The target is the LtfC/p132/Gp6 beta-sandwich domain-containing protein from Actinomycetes.

Target sequence: MTDIRRPTPTGNLNLPTVGDFTVSYEFSDGSDFPSAAELYFLIGRASGPQTRWDFTINGGVATLKIESEAVAQVKPQTPFWLMLGDLSTSPSTELEILTGRVKKVNANG

Starting minibinder sequence: SYFPSLDLADGLDDYQFPPNVSMREAHREMRRRLERNMRRRARREGIRDYRIERVPLLRIGDQLIVFGSARVDGRRYIIEPFAVRIPRDDDLQ

The two are predicted to dock like this:
Amino acid sequence: MTDIRRPTPTGNLNLPTVGDFTVSYEFSDGSDFPSAAELYFLIGRASGPQTRWDFTINGGVATLKIESEAVAQVKPQTPFWLMLGDLSTSPSTELEILTGRVKKVNANG
Amino acid sequence: SYFPSLDLADGLDDYQFPPNVSMREAHREMRRRLERNMRRRARREGIRDYRIERVPLLRIGDQLIVFGSARVDGRRYIIEPFAVRIPRDDDLQ
Repeated sequence: MTDIRRPTPTGNLNLPTVGDFTVSYEFSDGSDFPSAAELYFLIGRASGPQTRWDFTINGGVATLKIESEAVAQVKPQTPFWLMLGDLSTSPSTELEILTGRVKKVNANG
Repeated sequence: SYFPSLDLADGLDDYQFPPNVSMREAHREMRRRLERNMRRRARREGIRDYRIERVPLLRIGDQLIVFGSARVDGRRYIIEPFAVRIPRDDDLQ
């Protein structure tokens, strides 16, 4: 059985106007990510070039750090997807868990 | 989206946690509700054997993104992602 797909949840990717971007996600119960999992942002229109930012996954914690030079290249309103992949399947499965637009936020107000 | 999936968000996609709920309690409550929804579906559809595997919760702002996997009669299904509201303490007036 397979259901009709739900719309992907929406949100903003809040990037600083100045400085590095860091974020960590973890499961609320401390469980691990699936074996052979990957977590990453895709940034850019699907019809054009996209930037991929990969998390480093250790057990149940996924951490991402992007240096300020790369962060600065991303424009406001650029579409993004947060993707969870499972490379243990063939073909691999990739799940969109959040989508939306980049928002530039002032770190110094 | 080419993998088999289950929509288990019945009655949950506009659910809102109270403020100050811990992430551990939010996880326990979401797993309980997903298991209830899966049991109801199993009765309705004649599913003999099922188990919800992992239900990770990722907090992004005032949303908690719920997703995971289940086994149904020996096959793996992805639980389709949905969001629930989880207010931050500083979001209350």

All structures and binding effects here are computed predictions, not experimental measurements.

## Round 1: P4Q

Problem: Does P4Q disrupt the binder's association with the target?

Solution: No, predicted association is unaffected. P4 sits in a loop near the binder's N-terminus and only grazes target T2. Glutamine also reaches target M1, but both contacts are faint, which may explain why little changes. The starting design remains the running best.

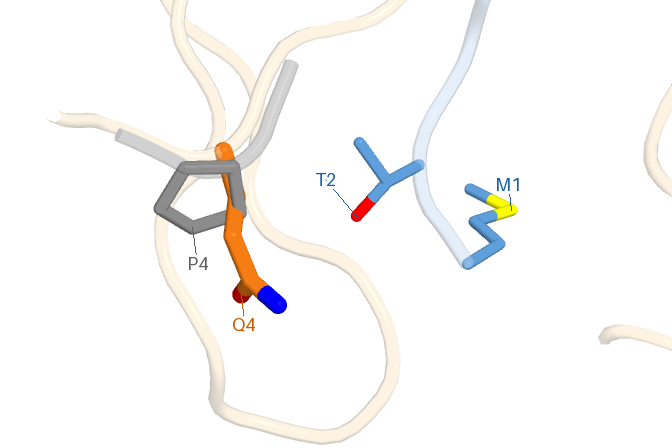
P4Q beside target M1 and T2, with the old side chain in gray, the new one in orange and target residues in blue. Each close-up shows one of several predicted models, with close polar atoms joined by dashes; the text counts only contacts that most of the models share.

## Round 2: P4N

Problem: Give me a call on P4N: keep, cut, or indifferent?

Solution: Indifferent; modelled binding is flat. Asparagine brushes target T2, much as proline does. Elsewhere, binder F3 loses contact with target R5, and binder R54 loses its hydrogen bond to the backbone of target D32, at no evident cost. Position 4 appears peripheral, and proline stays.

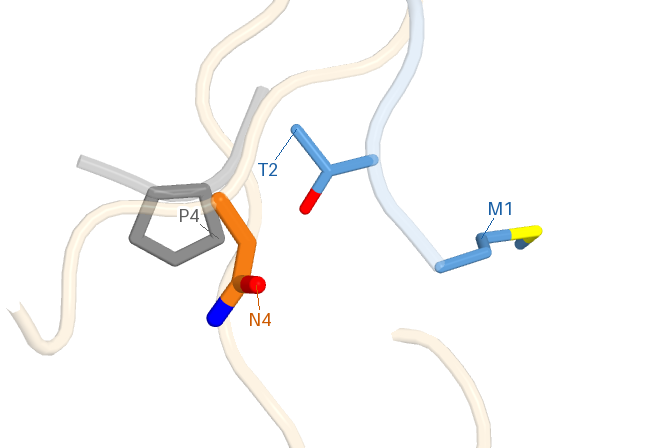
P4N with target M1 and T2.

## Round 3: E80Y

Problem: Say we engineer E80Y into the binder. Gain, loss, or no real change in binding?

Solution: No real change is predicted. Binder loop residue E80 lies against target R5 and R6 and hydrogen-bonds to the R6 backbone. Tyrosine extends the contact to target D3 and I4 and bonds to the R5 backbone instead. Binder F3 and R54 lose the same contacts as in round 2, so gains and losses may cancel. The swap is not kept.

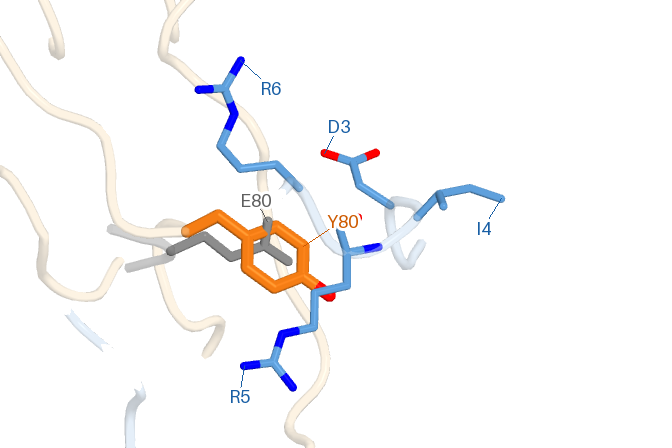
E80Y alongside target D3, I4, R5 and R6.

## Round 4: H27Y

Problem: I'd welcome your opinion on whether H27Y pushes the binder's affinity up or down.

Solution: Neither direction, the prediction suggests. H27, in the binder's first helix, rests against target D29, and tyrosine does likewise, so one ring seems to stand in for the other. The backbone of binder S5 gains a hydrogen bond to target T2, while binder F3 parts from target R5. Histidine stays.

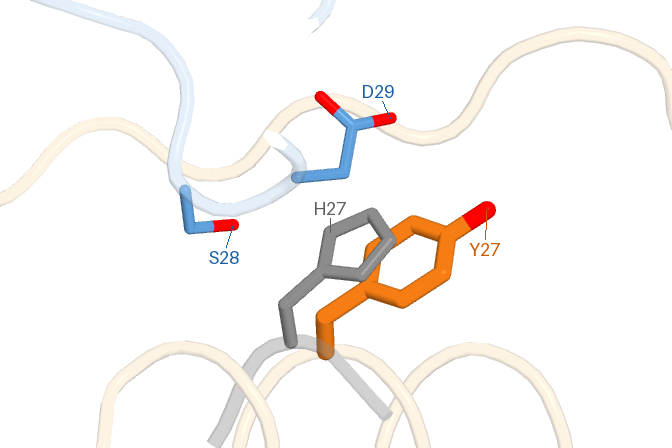
H27Y near target S28 and D29.

## Round 5: Y77R

Problem: Does Y77R disrupt the binder's association with the target?

Solution: No, computed association is about the same. Y77, in the binder's third strand, touches target M1 and hydrogen-bonds to its backbone, whereas arginine finds no lasting contact. The tyrosine seems dispensable, perhaps because binder L6, I47 and V72 also surround M1. The running best is unchanged.

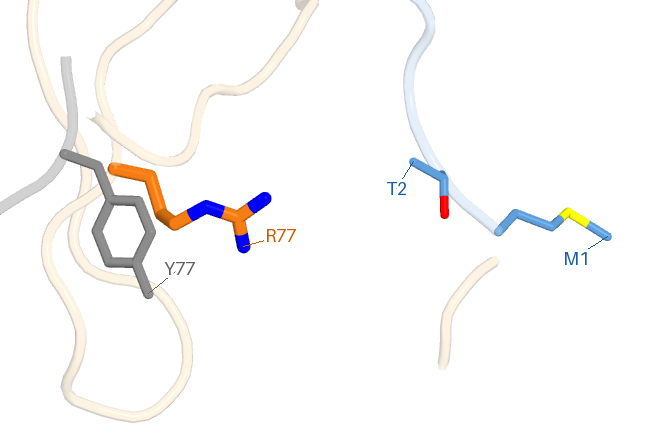
Y77R with target M1 and T2.

## Round 6: D13K

Problem: What is your call on D13K: keep, cut, or indifferent?

Solution: Cut; predicted binding worsens. Binder loop residue D13 forms a salt bridge with target R6. With lysine there, the binder cannot be placed reliably on the target, so its new contacts are unknown. A plausible reading is that reversing the charge turns attraction to the arginine into repulsion. D13 stays.

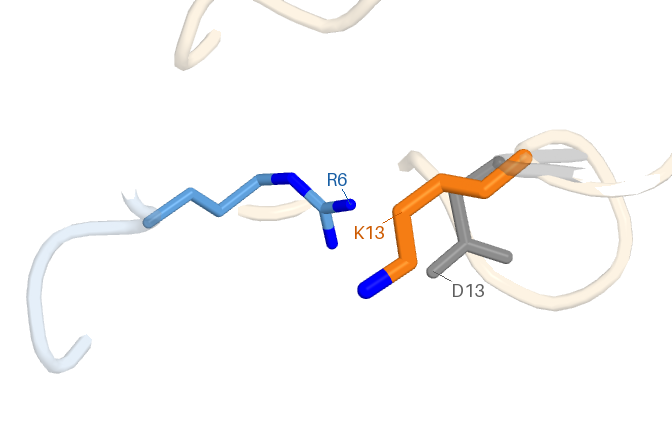
D13K overlaid on the earlier design's pose, with target R6.

## Round 7: R76Q

Problem: Say we build R76Q into the binder. Gain, loss, or no real change?

Solution: No real change in modelled binding. R76, in the binder's third strand, forms a salt bridge with target D86, while glutamine makes no consistent contact. That bridge apparently contributes little, as can happen when water competes for charged groups. The swap is not carried forward.

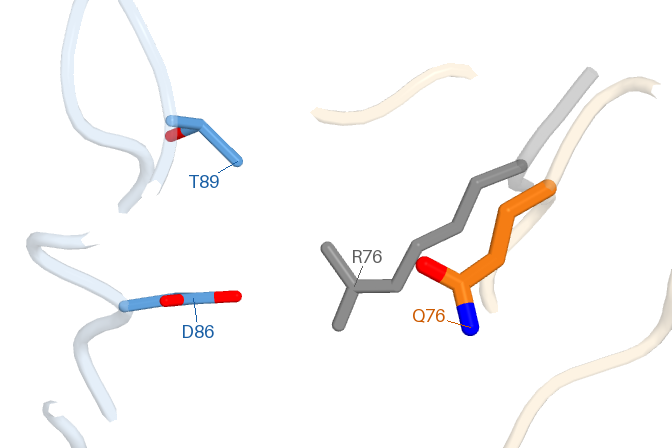
R76Q with target D86 and T89.

## Round 8: E80Q

Problem: In your opinion, does E80Q push the binder's affinity up or down?

Solution: Up, by prediction. Glutamine preserves the loop's contacts with target R5 and R6 and its hydrogen bond to the R6 backbone, and adds a bond to the backbone of target I4. Binder D13 also settles against R6.

A charged glutamate side chain only accepts hydrogen bonds, but glutamine's amide can donate as well. That probably suits a stretch of target backbone offering both NH and carbonyl groups. E80Q joins the running best.

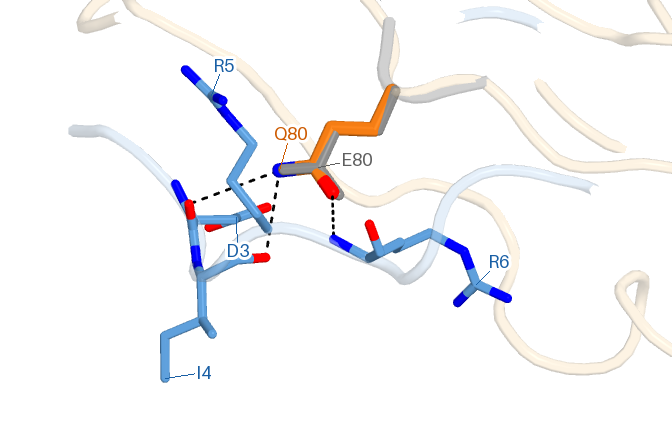
E80Q beside target D3, I4, R5 and R6.

## Round 9: Q80W

Problem: Does Q80W disrupt the binder's association with the target?

Solution: Yes, predicted association is weakened. Tryptophan lies against target I4, R5, R6 and L95, and both it and binder S5 gain hydrogen bonds to the backbone of target D3. However, glutamine's bonds to the I4 and R6 backbone disappear, and broader contact seemingly cannot replace them. Q80 stays.

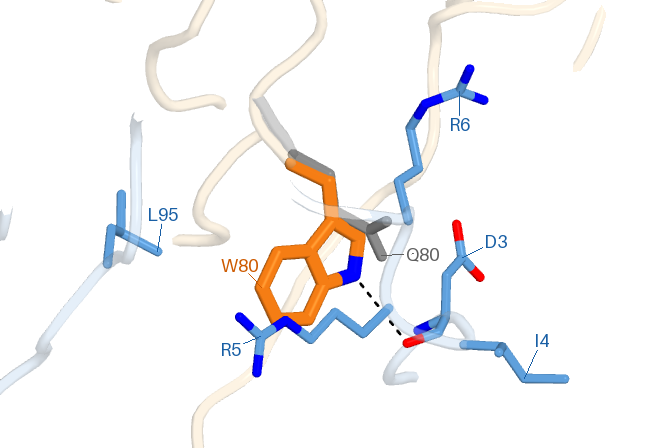
Q80W among target D3, I4, R5, R6 and L95.

## Round 10: P56N

Problem: Give me a call on P56N: keep, cut, or indifferent?

Solution: Keep; computed binding improves. Position 56, in the binder's first strand, touches target F27 with either side chain. Elsewhere, the backbone of binder S5 bonds to target T2 and binder F67 meets target L95, while binder D13 and L57 lose their packing against target R6 and S28, respectively.

These shifts offer no clear explanation. Proline restricts the backbone and lacks an NH, so replacing it may let the strand sit more comfortably. The running best now carries P56N/E80Q.

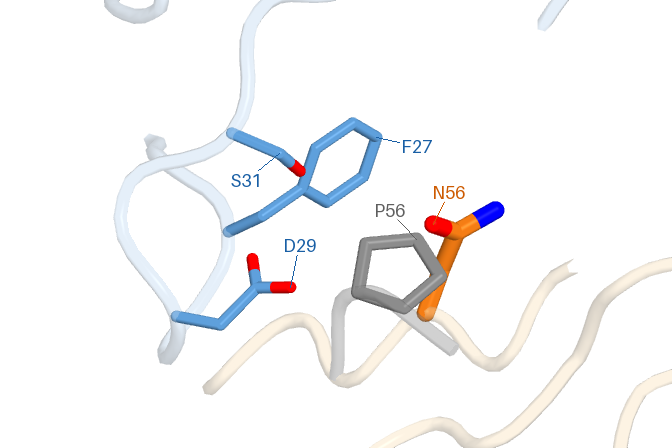
P56N near target F27, D29 and S31.

## Round 11: D7E

Problem: Suppose we engineer D7E into the binder. Gain, loss, or no real change?

Solution: A predicted loss. In this binder loop, either acid touches target D3 and R6, bonds through its backbone to D3 and forms a salt bridge with R6. What disappears lies elsewhere: the contacts of binder Y2 with target T2, binder A9 with target R6, and binder L58 with target E26. The longer side chain may shift the loop while maintaining the bridge. D7 stays.

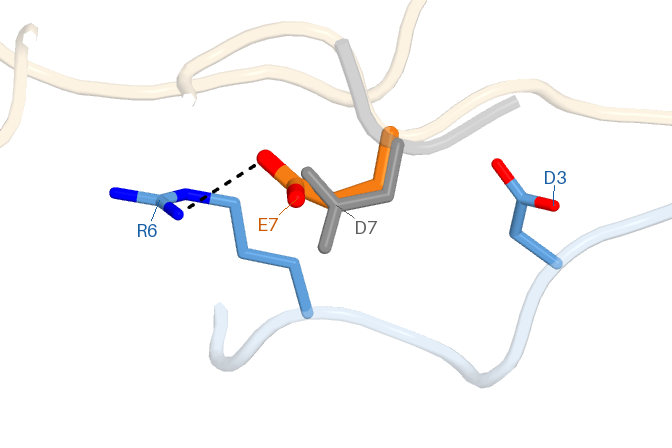
D7E with target D3 and R6.

## Round 12: Q80Y

Problem: I'd welcome your view on whether Q80Y moves affinity up or down.

Solution: Down, as modelled. Tyrosine rests on target I4, R5 and R6 without glutamine's hydrogen bonds. Binder Y2 and S5 lose contacts with target T2, and binder F3 leaves target L95. Binder M23 and R59 gain contacts with target E26, and binder L58 with target L39, apparently without compensating.

Tyrosine matches glutamate in round 3 but here faces glutamine, which probably has more to lose. Q80 stays.

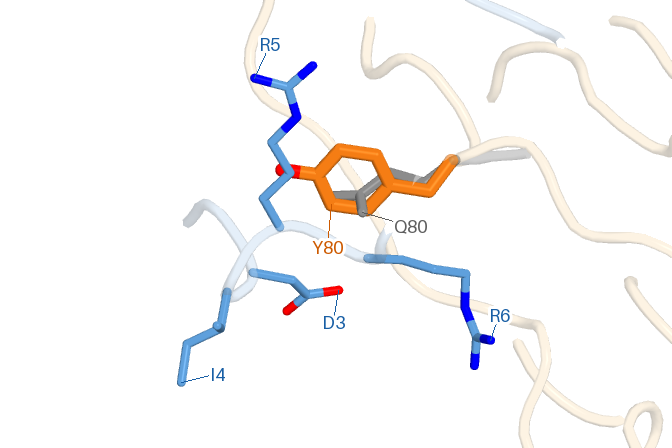
Q80Y alongside target D3, I4, R5 and R6.

## Round 13: L57N

Problem: Does L57N disrupt the binder's association with the target?

Solution: No, association is predicted to be promoted. L57, in the binder's first strand, hydrogen-bonds to target S28 only through its backbone. Asparagine keeps the backbone-to-backbone pairing and bonds to S28 with its own side chain, and binder H27 also gains a bond to S28.

A polar amide likely suits this serine better than leucine's hydrocarbon does, even though binder S5 loses its bond to target T2 and binder F67 leaves target F27. The running best becomes P56N/L57N/E80Q.

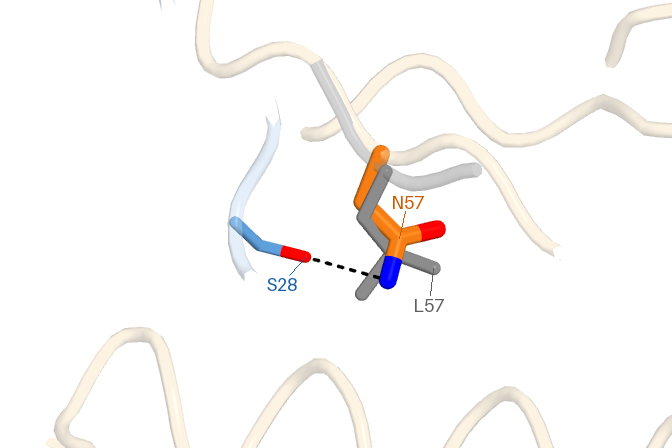
L57N beside target S28.

## Round 14: Q80F

Problem: Your call on Q80F: keep, cut, or indifferent?

Solution: Cut; modelled binding worsens. Phenylalanine spreads along target D3, I4, R5 and R6, but its ring cannot make glutamine's hydrogen bonds to the I4 and R6 backbone. As with tryptophan and tyrosine, those particular bonds appear to be worth more than aromatic surface. Q80 stays.

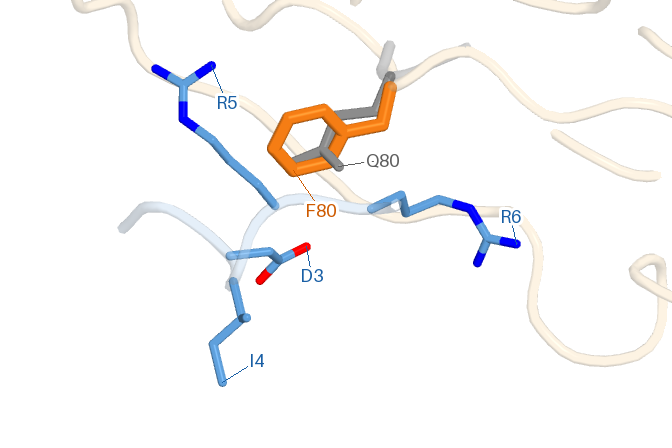
Q80F with target D3, I4, R5 and R6.

## Round 15: A9G

Problem: Say we put A9G into the binder. Gain, loss, or no real change?

Solution: No real change in binding is expected. Binder loop residue A9 leans on target R6, and glycine, lacking the methyl group, only skims it. That contact seems minor, perhaps because binder D7 and D13 still hold the arginine. Alanine stays.

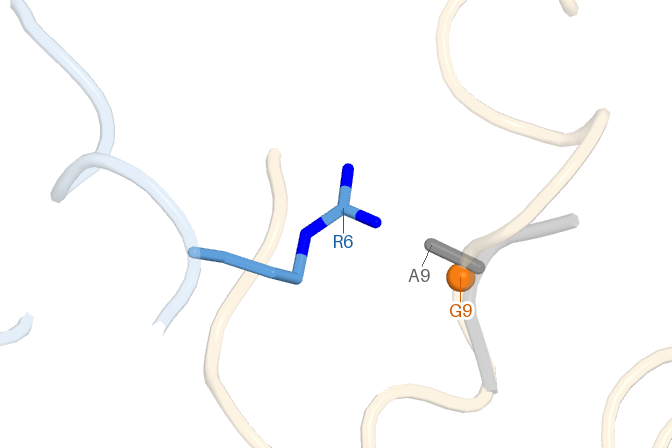
A9G next to target R6.

## Round 16: A83Y

Problem: Would you say A83Y pushes the binder's affinity up or down?

Solution: Down, according to the prediction. A83, in the binder's fourth strand, sits against target P9. Tyrosine touches the same proline and finds no new partner, while the backbone of binder S5 gains a bond to target T2. The contacts do not explain the drop, though the large ring may be hard to accommodate. A83 stays.

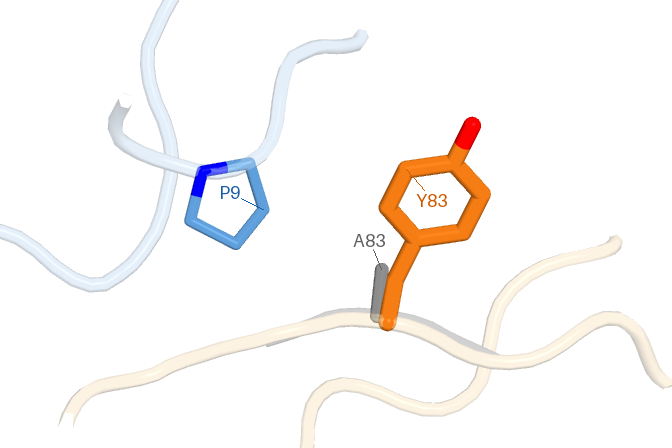
A83Y beside target P9.

## Round 17: N56Y

Problem: Does N56Y disrupt the binder's association with the target?

Solution: No, computed association is unaffected. Tyrosine keeps the strand's contact with target F27 and also reaches target P34. Binder L58 meets target Y25 and binder F67 meets F27, but binder R54 loses its bond to the backbone of target D32. That such different side chains fare alike suggests the gain in round 10 comes from removing proline. N56 stays.

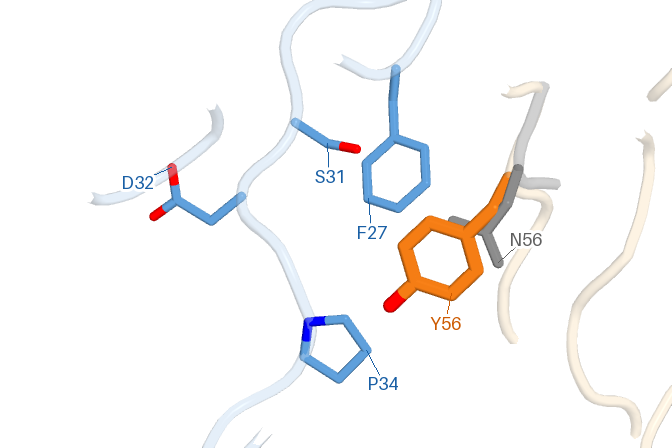
N56Y with target F27, S31, D32 and P34.

## What this target wants from a binder

The overall best design carries P56N/L57N/E80Q. It is predicted to bind far better than the starting design, and its interface is modelled with confidence.

Final sequence: SYFPSLDLADGLDDYQFPPNVSMREAHREMRRRLERNMRRRARREGIRDYRIERVNNLRIGDQLIVFGSARVDGRRYIIQPFAVRIPRDDDLQ

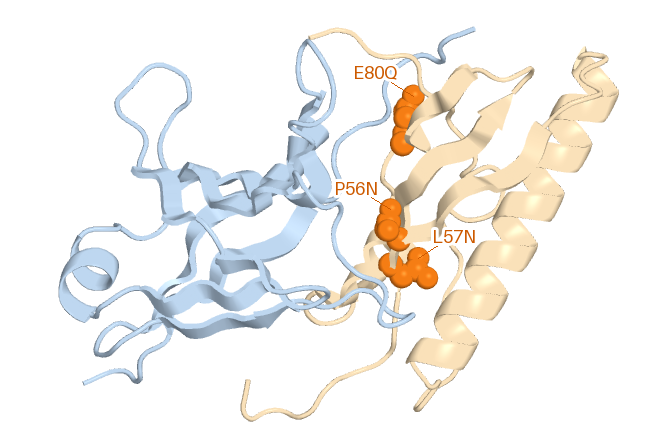
The whole final complex, with the target in pale blue, the binder in pale orange and the P56N/L57N/E80Q side chains as orange spheres.

Along the target's N-terminal loop, the predictions favor glutamine at binder position 80, bonding to the backbone of target I4 and R6, and aspartates at binder positions 7 and 13, pairing with R6. In the binder's first strand, they favor asparagine at 57 to bond with target S28, and asparagine or tyrosine over proline at 56, beside target F27.

The modelled interface also has a hydrophobic patch, where binder I60, I65, F67, I78 and P81 cover target P9, Y25, L84, L95, I97 and L98, although no swap tests those binder residues. Binder positions 4, 9, 27, 76 and 77 tolerate the swaps tried, without benefit.

The predictions argue against an aromatic ring in place of binder Q80, a positive lysine at 13, the longer glutamate at 7 and a bulky tyrosine at 83. Overall, they favor well-placed hydrogen bonds and matched charges over added bulk.